The target is an addiction module antidote protein of the HigA family, from Candidatus Brocadiales.

Target sequence: MTRQPTHPGEILKEDVFPALKLKPSKAAEALQISRQYMSDILNCHKPLTPFLCLKVGKLAGNGPELWMNMQSKYNLWEAQQNRENQKILAGVPTLKDLESTLKG

Starting nanobody, numbered sequentially along the chain: QVQLQESGGGSVQAGGSLKLSCAASGRTSSIKAMGWFRQAPGQDREFVATIYDFGITNYADSVKGRFTISRDNAKNTGYLQMNSLKPEDTAVYYCAAPSVFLLLPGRGDNYWGQGTQVTVSS

A model of the two together, with the target as the first chain:
Amino acid sequence: MTRQPTHPGEILKEDVFPALKLKPSKAAEALQISRQYMSDILNCHKPLTPFLCLKVGKLAGNGPELWMNMQSKYNLWEAQQNRENQKILAGVPTLKDLESTLKG
Amino acid sequence: QVQLQESGGGSVQAGGSLKLSCAASGRTSSIKAMGWFRQAPGQDREFVATIYDFGITNYADSVKGRFTISRDNAKNTGYLQMNSLKPEDTAVYYCAAPSVFLLLPGRGDNYWGQGTQVTVSS
Repeated sequence: MTRQPTHPGEILKEDVFPALKLKPSKAAEALQISRQYMSDILNCHKPLTPFLCLKVGKLAGNGPELWMNMQSKYNLWEAQQNRENQKILAGVPTLKDLESTLKG
Repeated sequence: QVQLQESGGGSVQAGGSLKLSCAASGRTSSIKAMGWFRQAPGQDREFVATIYDFGITNYADSVKGRFTISRDNAKNTGYLQMNSLKPEDTAVYYCAAPSVFLLLPGRGDNYWGQGTQVTVSS
């Protein structure tokens, strides 16, 4: 995946919270999370956990699945962009590669 | 500014199928999602389906398993395949796009098409 997916925190920051006129401190209170964790989410430094997706889905009225799906797309993209991960992944064989090593 | 135009509506007997199209024009590169809402006479407009980037979809419970939303980004066109149609599906169907990111129920800032009539007779 080459194009960066939108982090769910950006959607909360730029769309959902402004539409609800909900300040970050009140959002943290409503979601029963720390202000530091709320800040990390909104700045796209930390992922939405499954439980946070349940809470956000209830708050926004659109359920948890959309939030989980968006976070998963972002997580996969982030893992693919990491240079150390790319080096390690280059050494992971395919099934075809493993079949080829059966000779002696 | 975005303009949306629906097509594909019409009349069909219960159990039949229809495919709606929504062509987007204008500043289409800013469209993050496309969706469908419907409104029967005397009722509020209700959510039907949305599609976001990477094939992420959401459906109203009343249409799950019967309707499929899709999008052709190259043509800037969204589609709603409606199968196993019921008289309760009779409504004007509206294409929508968000002004920011999400298509949420009750938002007044969405872009809307003019609507296309779908009539399902028993």

All structures and binding changes here are computed predictions, not measurements.

Would the design with tyrosine in place of the binder's Phe54 bind the target more weakly than the starting sequence, or more strongly?

Prediction: More weakly, most likely. In CDR2, Phe54 rests against target Arg3, Pro5 and Lys73. Tyrosine keeps these, reaches Met1 and hydrogen-bonds to the Arg3 backbone. But the binder shifts and its Val100 leaves target Asp15, so the added contacts may not repay the rearrangement.

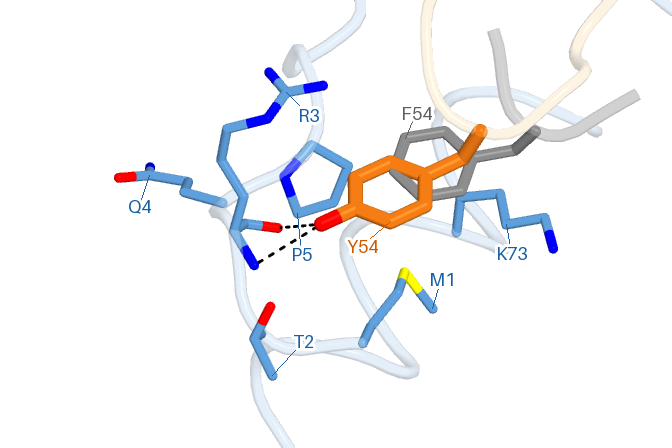
Tyrosine in place of Phe54 near target Met1, Arg3, Pro5 and Lys73, with the old side chain gray, the new one orange and target residues blue. Here and below, any dashes link polar atoms that lie close in one sampled model; the discussion ignores those that don't recur across predictions.

Where does a design stand with threonine in place of Tyr52, phenylalanine in place of Asp53, alanine in place of Val100 and leucine in place of Phe101?

Prediction: Far behind the parent sequence, with no reliable pose. In the parent, Tyr52 covers target Leu66 and Met70, Asp53 pairs with Arg3, Val100 meets Asp15, and Phe101 lies against Thr6, Ile11 and Asp15. Losing aromatic surface and a salt bridge could both hurt, but their shares cannot be separated.

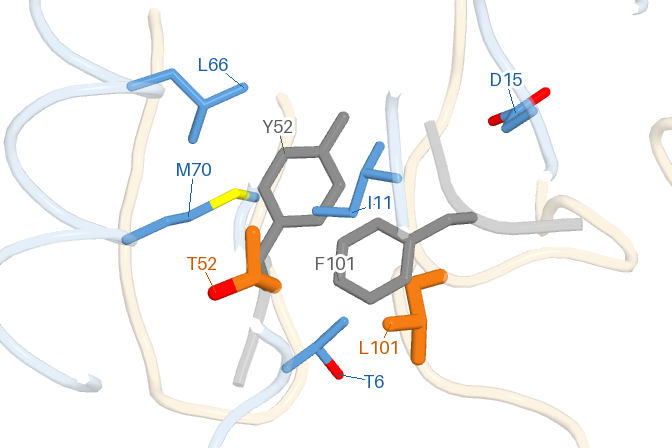
Leucine in place of Phe101 and threonine in place of Tyr52, overlaid on the parent pose near target Ile11, Asp15, Leu66 and Met70.

Will isoleucine in place of Thr57 let the binder engage the target more strongly?

Prediction: No, less strongly. Neither side chain at this CDR2 position makes lasting contact, so the effect seems indirect. Binder Asp53 loses its salt bridge to target Arg3 and Tyr52 leaves Met70, although Phe54 moves from Arg3 onto Met70 and Leu102 gains Leu66.

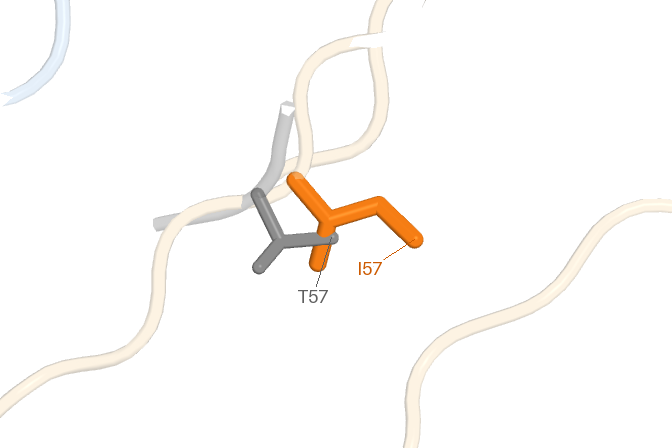
Isoleucine in place of Thr57, with no target residue close enough to draw.

Would glutamine in place of Leu102 weaken binding or strengthen it?

Prediction: Weaken it greatly, and the model cannot settle on a complex. Leu102, in CDR3, nestles against target Ile11 and Trp67 while its backbone hydrogen-bonds to Asp15. A polar amide probably suits those hydrophobic neighbours poorly.

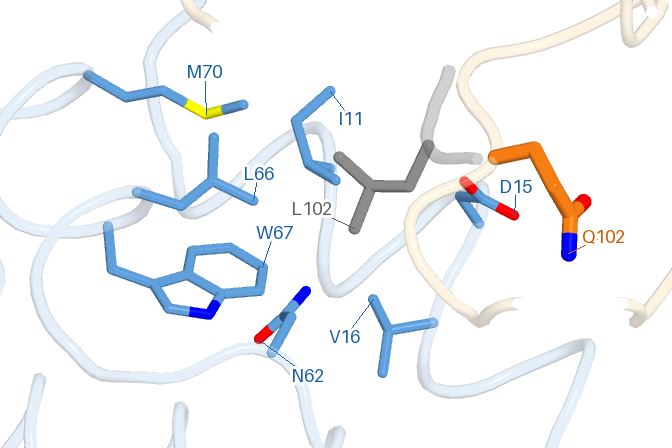
Glutamine in place of Leu102 near target Ile11, Asp15 and Trp67.

How does the binder compare with valine in place of Asp53, leucine in place of Ile56, glycine in place of Arg107 and tyrosine in place of Asn110?

Prediction: It falls far behind, and its placement is uncertain. The replacements remove the salt bridges from Asp53 to target Arg3 and from Arg107 to target Asp15. They also reshape position 56, which sits on the target helix bearing Leu66, Asn69, Met70 and Lys73. Asn110 has no steady partner. No single replacement can be blamed.

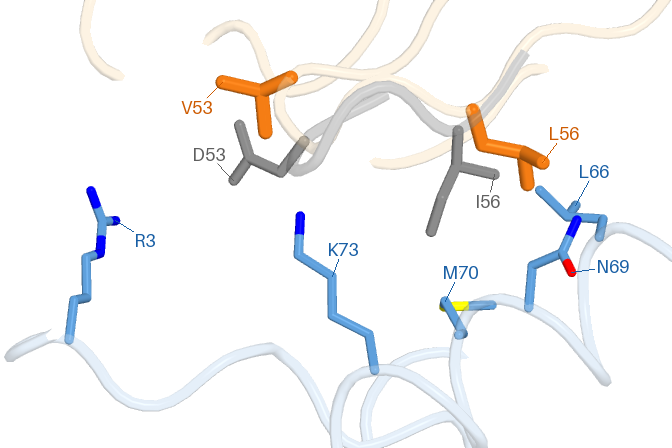
Leucine in place of Ile56 and valine in place of Asp53 near target Arg3, Leu66, Asn69, Met70 and Lys73.

Will isoleucine in place of Thr57, threonine in place of Asn58, serine in place of Pro98 and leucine in place of Ser99 tighten binding?

Prediction: Yes, and this design becomes the parent sequence. Asn58 only grazes target Asn62, whereas Thr58 settles against Glu65. Ile57 and Leu99 brush target Asn69 and Asp15 respectively, and position 98 stays out of contact.

The binder also shifts. Its Phe54 gains target Thr6, Val100 gains Ala19, and the Phe101 backbone hydrogen-bonds to Asn62, while Asp53 and Phe54 release Arg3 and Tyr52 releases Met70. The credit belongs to the combination, since Ile57 alone is unfavorable in the starting sequence.

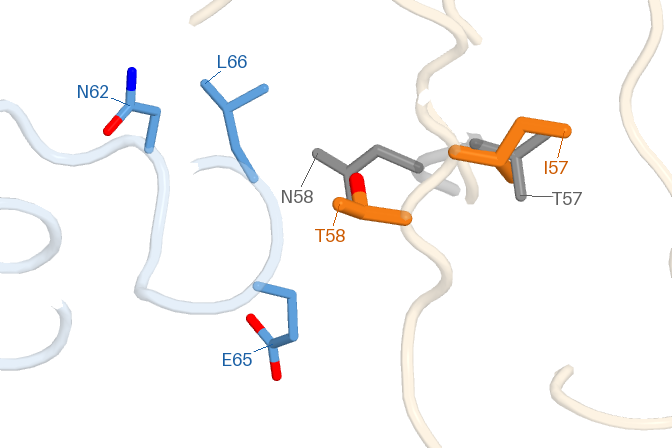
Threonine in place of Asn58 and isoleucine in place of Thr57 near target Asn62, Glu65 and Leu66.

Would lysine in place of Leu99 make binding weaker or stronger?

Prediction: Probably neither; the two are roughly equal, and Leu99 stays. A positive charge might seem a good match for target Asp15, but both side chains only skim it from CDR3, and no salt bridge forms.

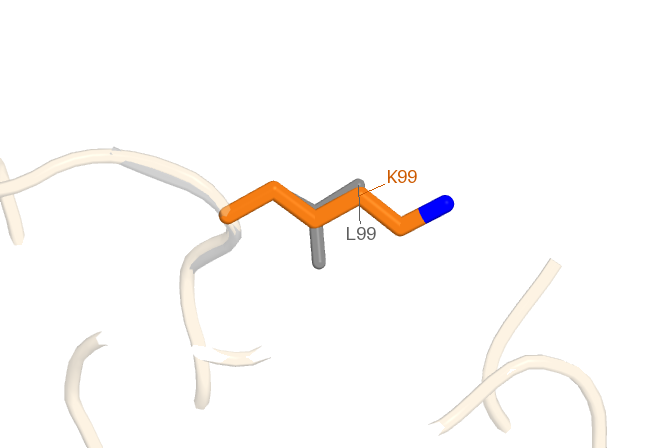
Lysine in place of Leu99, with no target residue near enough to show.

Where does alanine in place of Thr58 leave the binder?

Prediction: Far behind the parent sequence, without a dependable pose. Alanine lacks the hydroxyl and the branch that threonine presents beside target Glu65, which suggests that this small contact helps hold the new arrangement.

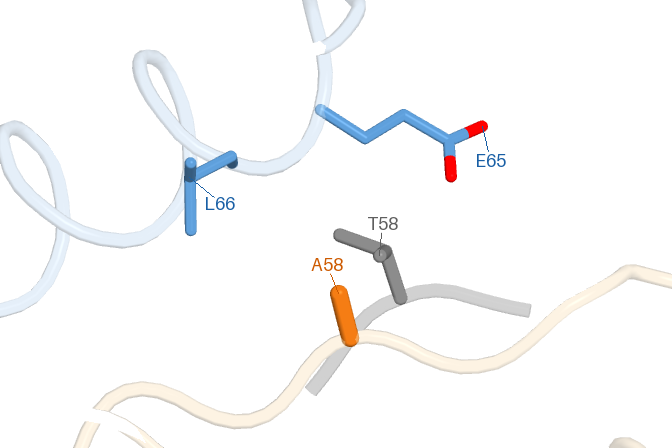
Alanine in place of Thr58 beside target Glu65 and Leu66.

Will leucine in place of Phe54, threonine in place of Ile57, tyrosine in place of Leu99 and glycine in place of Leu104 improve the grip?

Prediction: No, it is about as strong, and the parent sequence stays. Position 54 trades target Thr6 and a backbone hydrogen bond to Lys73 for packing on Met70. Positions 57 and 99 remain marginal, while Gly104 gives up leucine's hold on target Gly61 and Asn62. A gain and a loss may be cancelling.

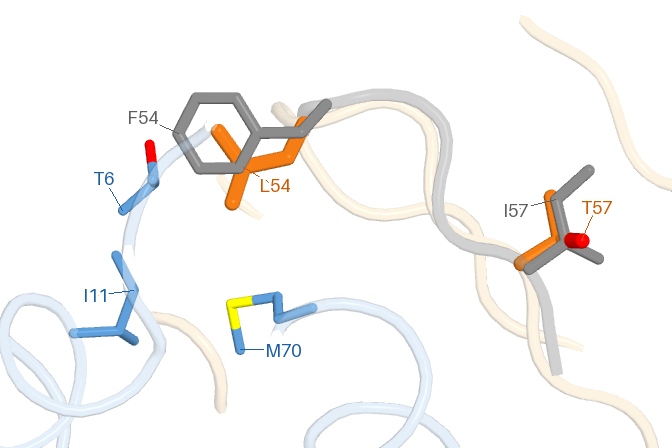
Leucine in place of Phe54 and threonine in place of Ile57, with target Thr6, Ile11 and Met70.

Would arginine in place of Leu104 loosen binding or tighten it?

Prediction: Loosen it sharply, leaving no credible pose. Leu104 lies against the target loop at Gly61 and Asn62. A long, charged side chain may fit badly on this uncharged patch.

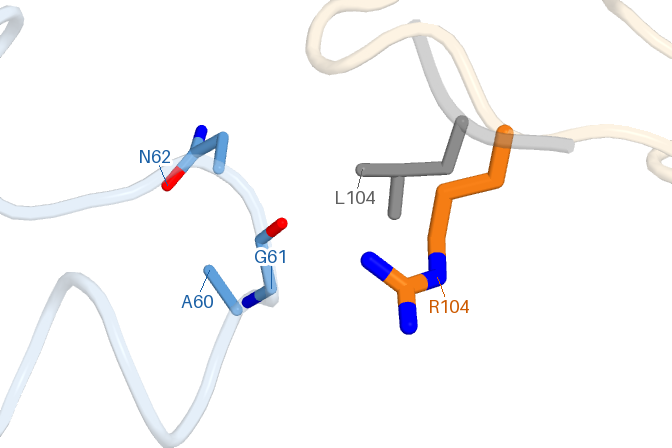
Arginine in place of Leu104, overlaid on the parent pose near target Ala60, Gly61 and Asn62.

How does the design with phenylalanine in place of Leu102 compare with the parent sequence?

Prediction: It is far behind, with its position unresolved. Since the shift, Leu102 sits against target Val16 and Leu20. Phenylalanine is also hydrophobic, so its larger, rigid ring is the likely problem. Together with the glutamine result, this suggests that both shape and hydrophobicity matter.

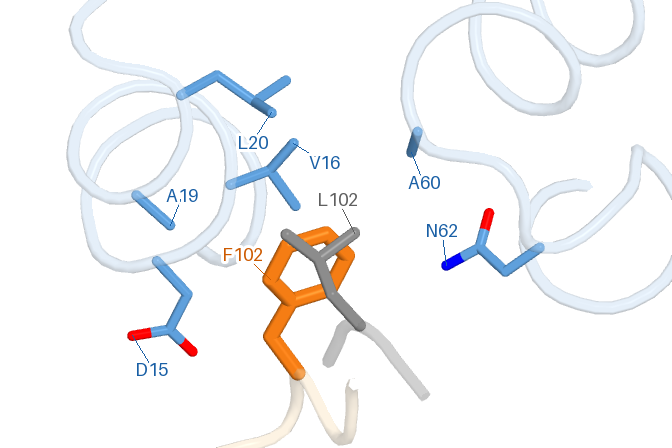
Phenylalanine in place of Leu102 near target Val16, Ala19, Leu20 and Ala60.

Will asparagine in place of Val100 let the binder hold the target more strongly?

Prediction: Yes, more strongly, and Asn100 joins the parent sequence. Valine touches target Asp15 and Ala19. Asparagine keeps only Ala19, which binder Leu102 now reaches too. Taking a hydrophobic side chain away from the charged aspartate may help CDR3 settle, though no new hydrogen bond explains the gain.

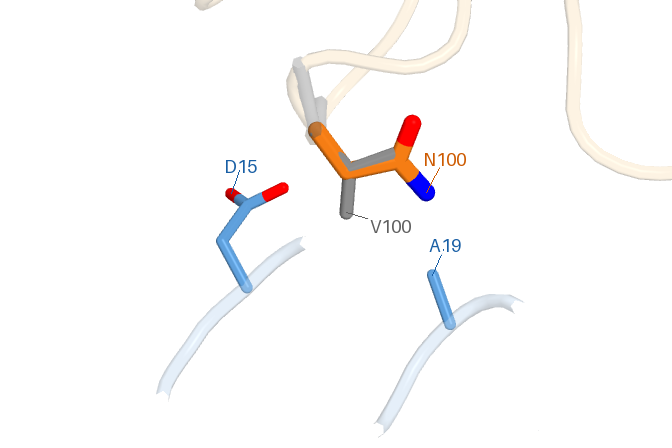
Asparagine in place of Val100 beside target Asp15 and Ala19.

Would tyrosine in place of Lys32, threonine in place of Ile57, tryptophan in place of Thr58 and asparagine in place of Phe101 give weaker binding or stronger?

Prediction: Much weaker, most likely, and no clear complex emerges. In the parent, CDR1's Lys32 now forms a salt bridge with target Asp15, Thr58 meets Glu65 and Leu66, and Phe101 spans Ile11, Asp15 and Leu66. Ile57 is peripheral. The lost charge, the bulk at 58 and the missing ring at 101 are all plausible causes.

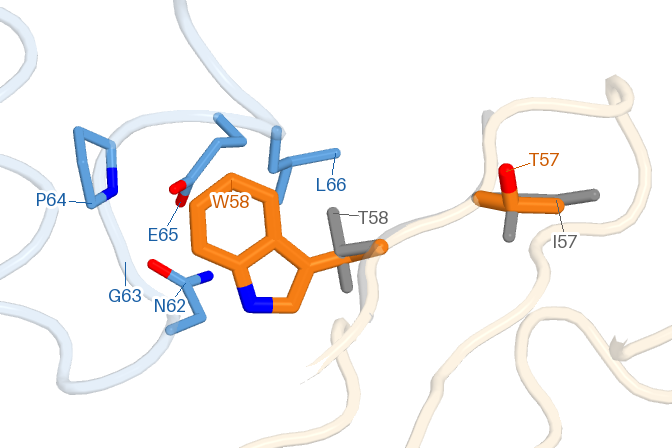
Tryptophan in place of Thr58 and threonine in place of Ile57, overlaid on the parent pose near target Asn62, Glu65 and Leu66.

Where does a design stand with methionine in place of Tyr52, valine in place of Ile56, glycine in place of Leu102 and valine in place of Leu104?

Prediction: Far behind the parent sequence, and it cannot be placed reliably. Tyr52 and Ile56 share target Leu66, Leu102 covers Val16, Ala19 and Leu20, and Leu104 meets Gly61 and Asn62. Every replacement is smaller, so packing probably thins across both binding loops.

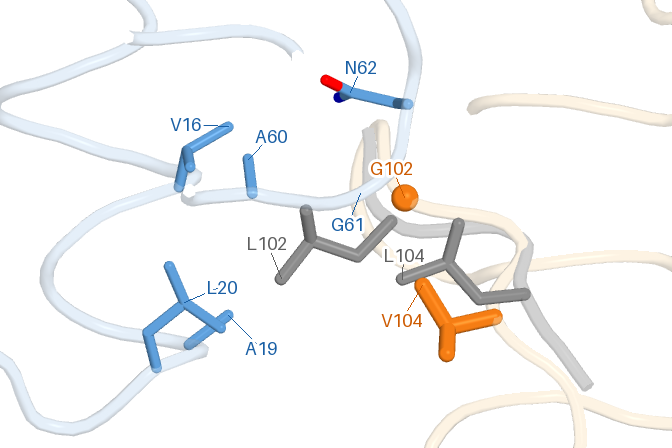
Glycine in place of Leu102 and valine in place of Leu104, overlaid on the parent pose near target Val16, Leu20, Gly61 and Asn62.

Will glycine in place of Lys32, tyrosine in place of Ile57, asparagine in place of Phe101 and methionine in place of Leu102 strengthen binding?

Prediction: No, it is far weaker, with no trustworthy pose. Again the binder loses its salt bridge to target Asp15 and the ring against Ile11 and Leu66. These losses could mask any effect of methionine beside target Val16 or of tyrosine at the rim.

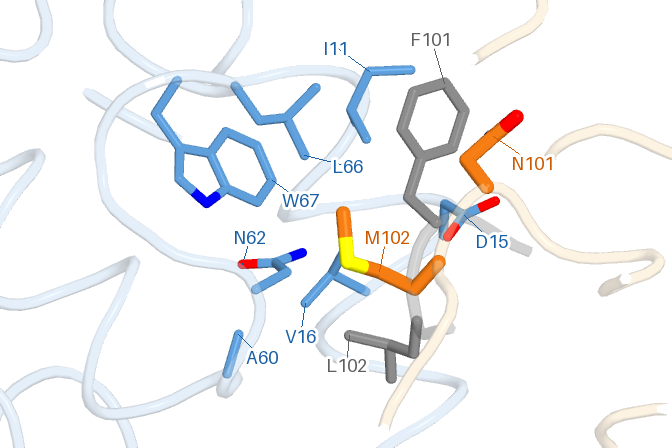
Methionine in place of Leu102 and asparagine in place of Phe101, overlaid on the parent pose near target Ile11, Asp15, Val16 and Leu66.

Would glycine in place of Leu104, on its own, make binding weaker or stronger?

Prediction: Much weaker, most likely. The contacts with target Gly61 and Asn62 vanish, and glycine may also loosen CDR3. The earlier design containing Gly104 holds level, so its other replacements may compensate, although its parent also differs at position 100.

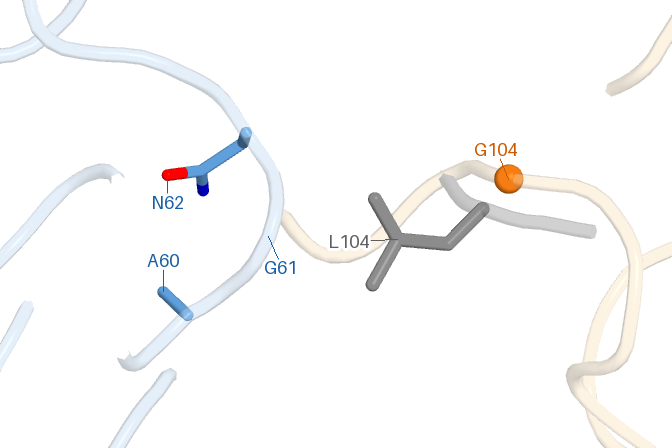
Glycine in place of Leu104 near target Ala60, Gly61 and Asn62.

Where does lysine in place of Leu104 put the binder?

Prediction: Far behind the parent sequence, with no settled pose. Like arginine, lysine brings length and charge to the target's Gly61 and Asn62. Since having no side chain also costs, this site appears to favor leucine's compact nonpolar bulk.

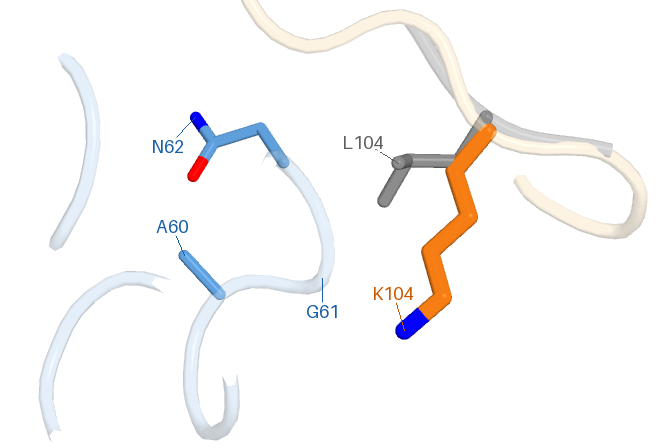
Lysine in place of Leu104, overlaid on the parent pose near target Ala60, Gly61 and Asn62.

Will isoleucine in place of Phe54 let the binder engage the target more strongly?

Prediction: Yes, more strongly, and Ile54 is carried forward. Like leucine earlier, it exchanges target Thr6 and the backbone hydrogen bond to Lys73 for contact with Met70. A branched aliphatic side chain may fit against the flexible, nonpolar methionine better than a ring does.

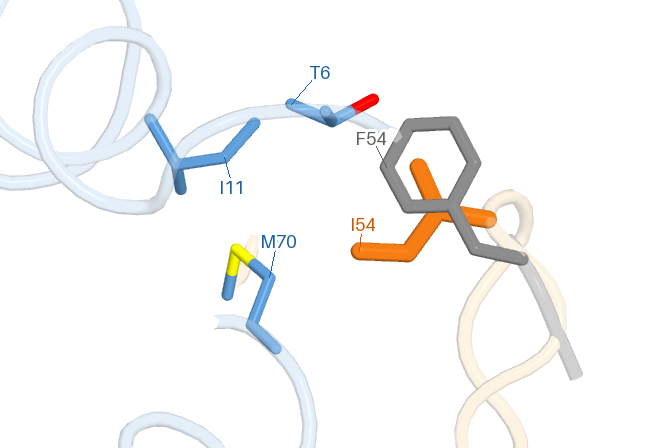
Isoleucine in place of Phe54 near target Thr6, Ile11 and Met70.

Would leucine in place of Arg107 weaken binding or strengthen it?

Prediction: Weaken it, most likely, so Arg107 stays. This CDR3 arginine now only grazes target Ala19 and Leu20, and leucine makes no lasting contact. So small a change at the interface does not readily explain the loss.

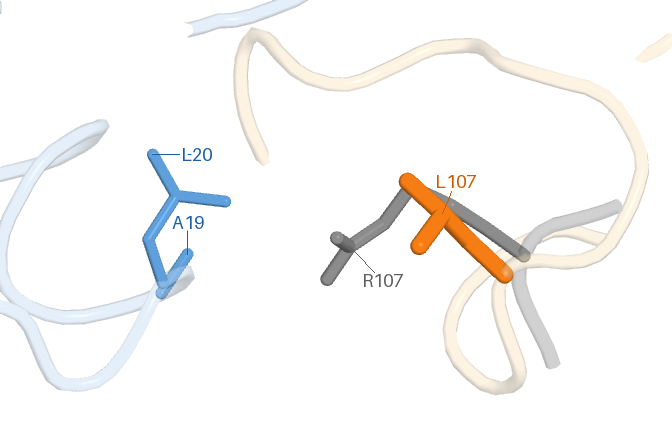
Leucine in place of Arg107 near target Ala19 and Leu20.

The best design overall carries Ile54, Ile57, Thr58, Ser98, Leu99 and Asn100. It has a confidently modelled interface and is predicted to bind far better than the starting sequence.

Final sequence: QVQLQESGGGSVQAGGSLKLSCAASGRTSSIKAMGWFRQAPGQDREFVATIYDIGIITYADSVKGRFTISRDNAKNTGYLQMNSLKPEDTAVYYCAASLNFLLLPGRGDNYWGQGTQVTVSS

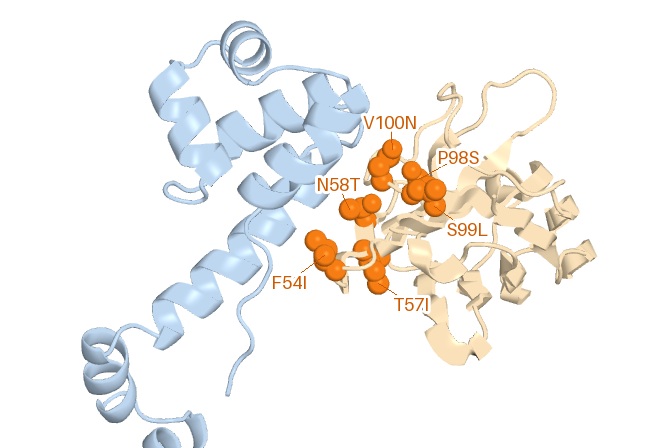
The final complex, with the target pale blue, the binder pale orange and the side chains that differ from the start as orange spheres.

The predictions favor a binder that covers the target's hydrophobic helix faces with closely sized side chains. In CDR2, that means Tyr52 on target Leu66, Ile54 on Met70, Ile56 along the helix from Leu66 to Lys73, and a small, branched Thr58 against Glu65 and Leu66. In CDR3, the ring of Phe101 lies on target Ile11, Asp15 and Leu66, with backbone hydrogen bonds to Asp15 and Asn62. Leu102 fits against target Val16, Ala19, Leu20 and Ala60, Leu104 covers Gly61 and Asn62, and polar Asn100 is preferred to valine beside Ala19.

Positive charges complement the target's acids: binder Lys32 pairs with Asp15 and framework Lys64 with Glu65, although binder Asp61 puts a like charge near that glutamate. Support for binder positions 32, 52, 56 and 101 comes only from contacts and combined replacements, while position 99 appears tolerant. The predictions argue against an aromatic ring at 54, alanine at 58, glutamine or phenylalanine at 102, a positive charge or a lone glycine replacement at 104, and leucine at 107.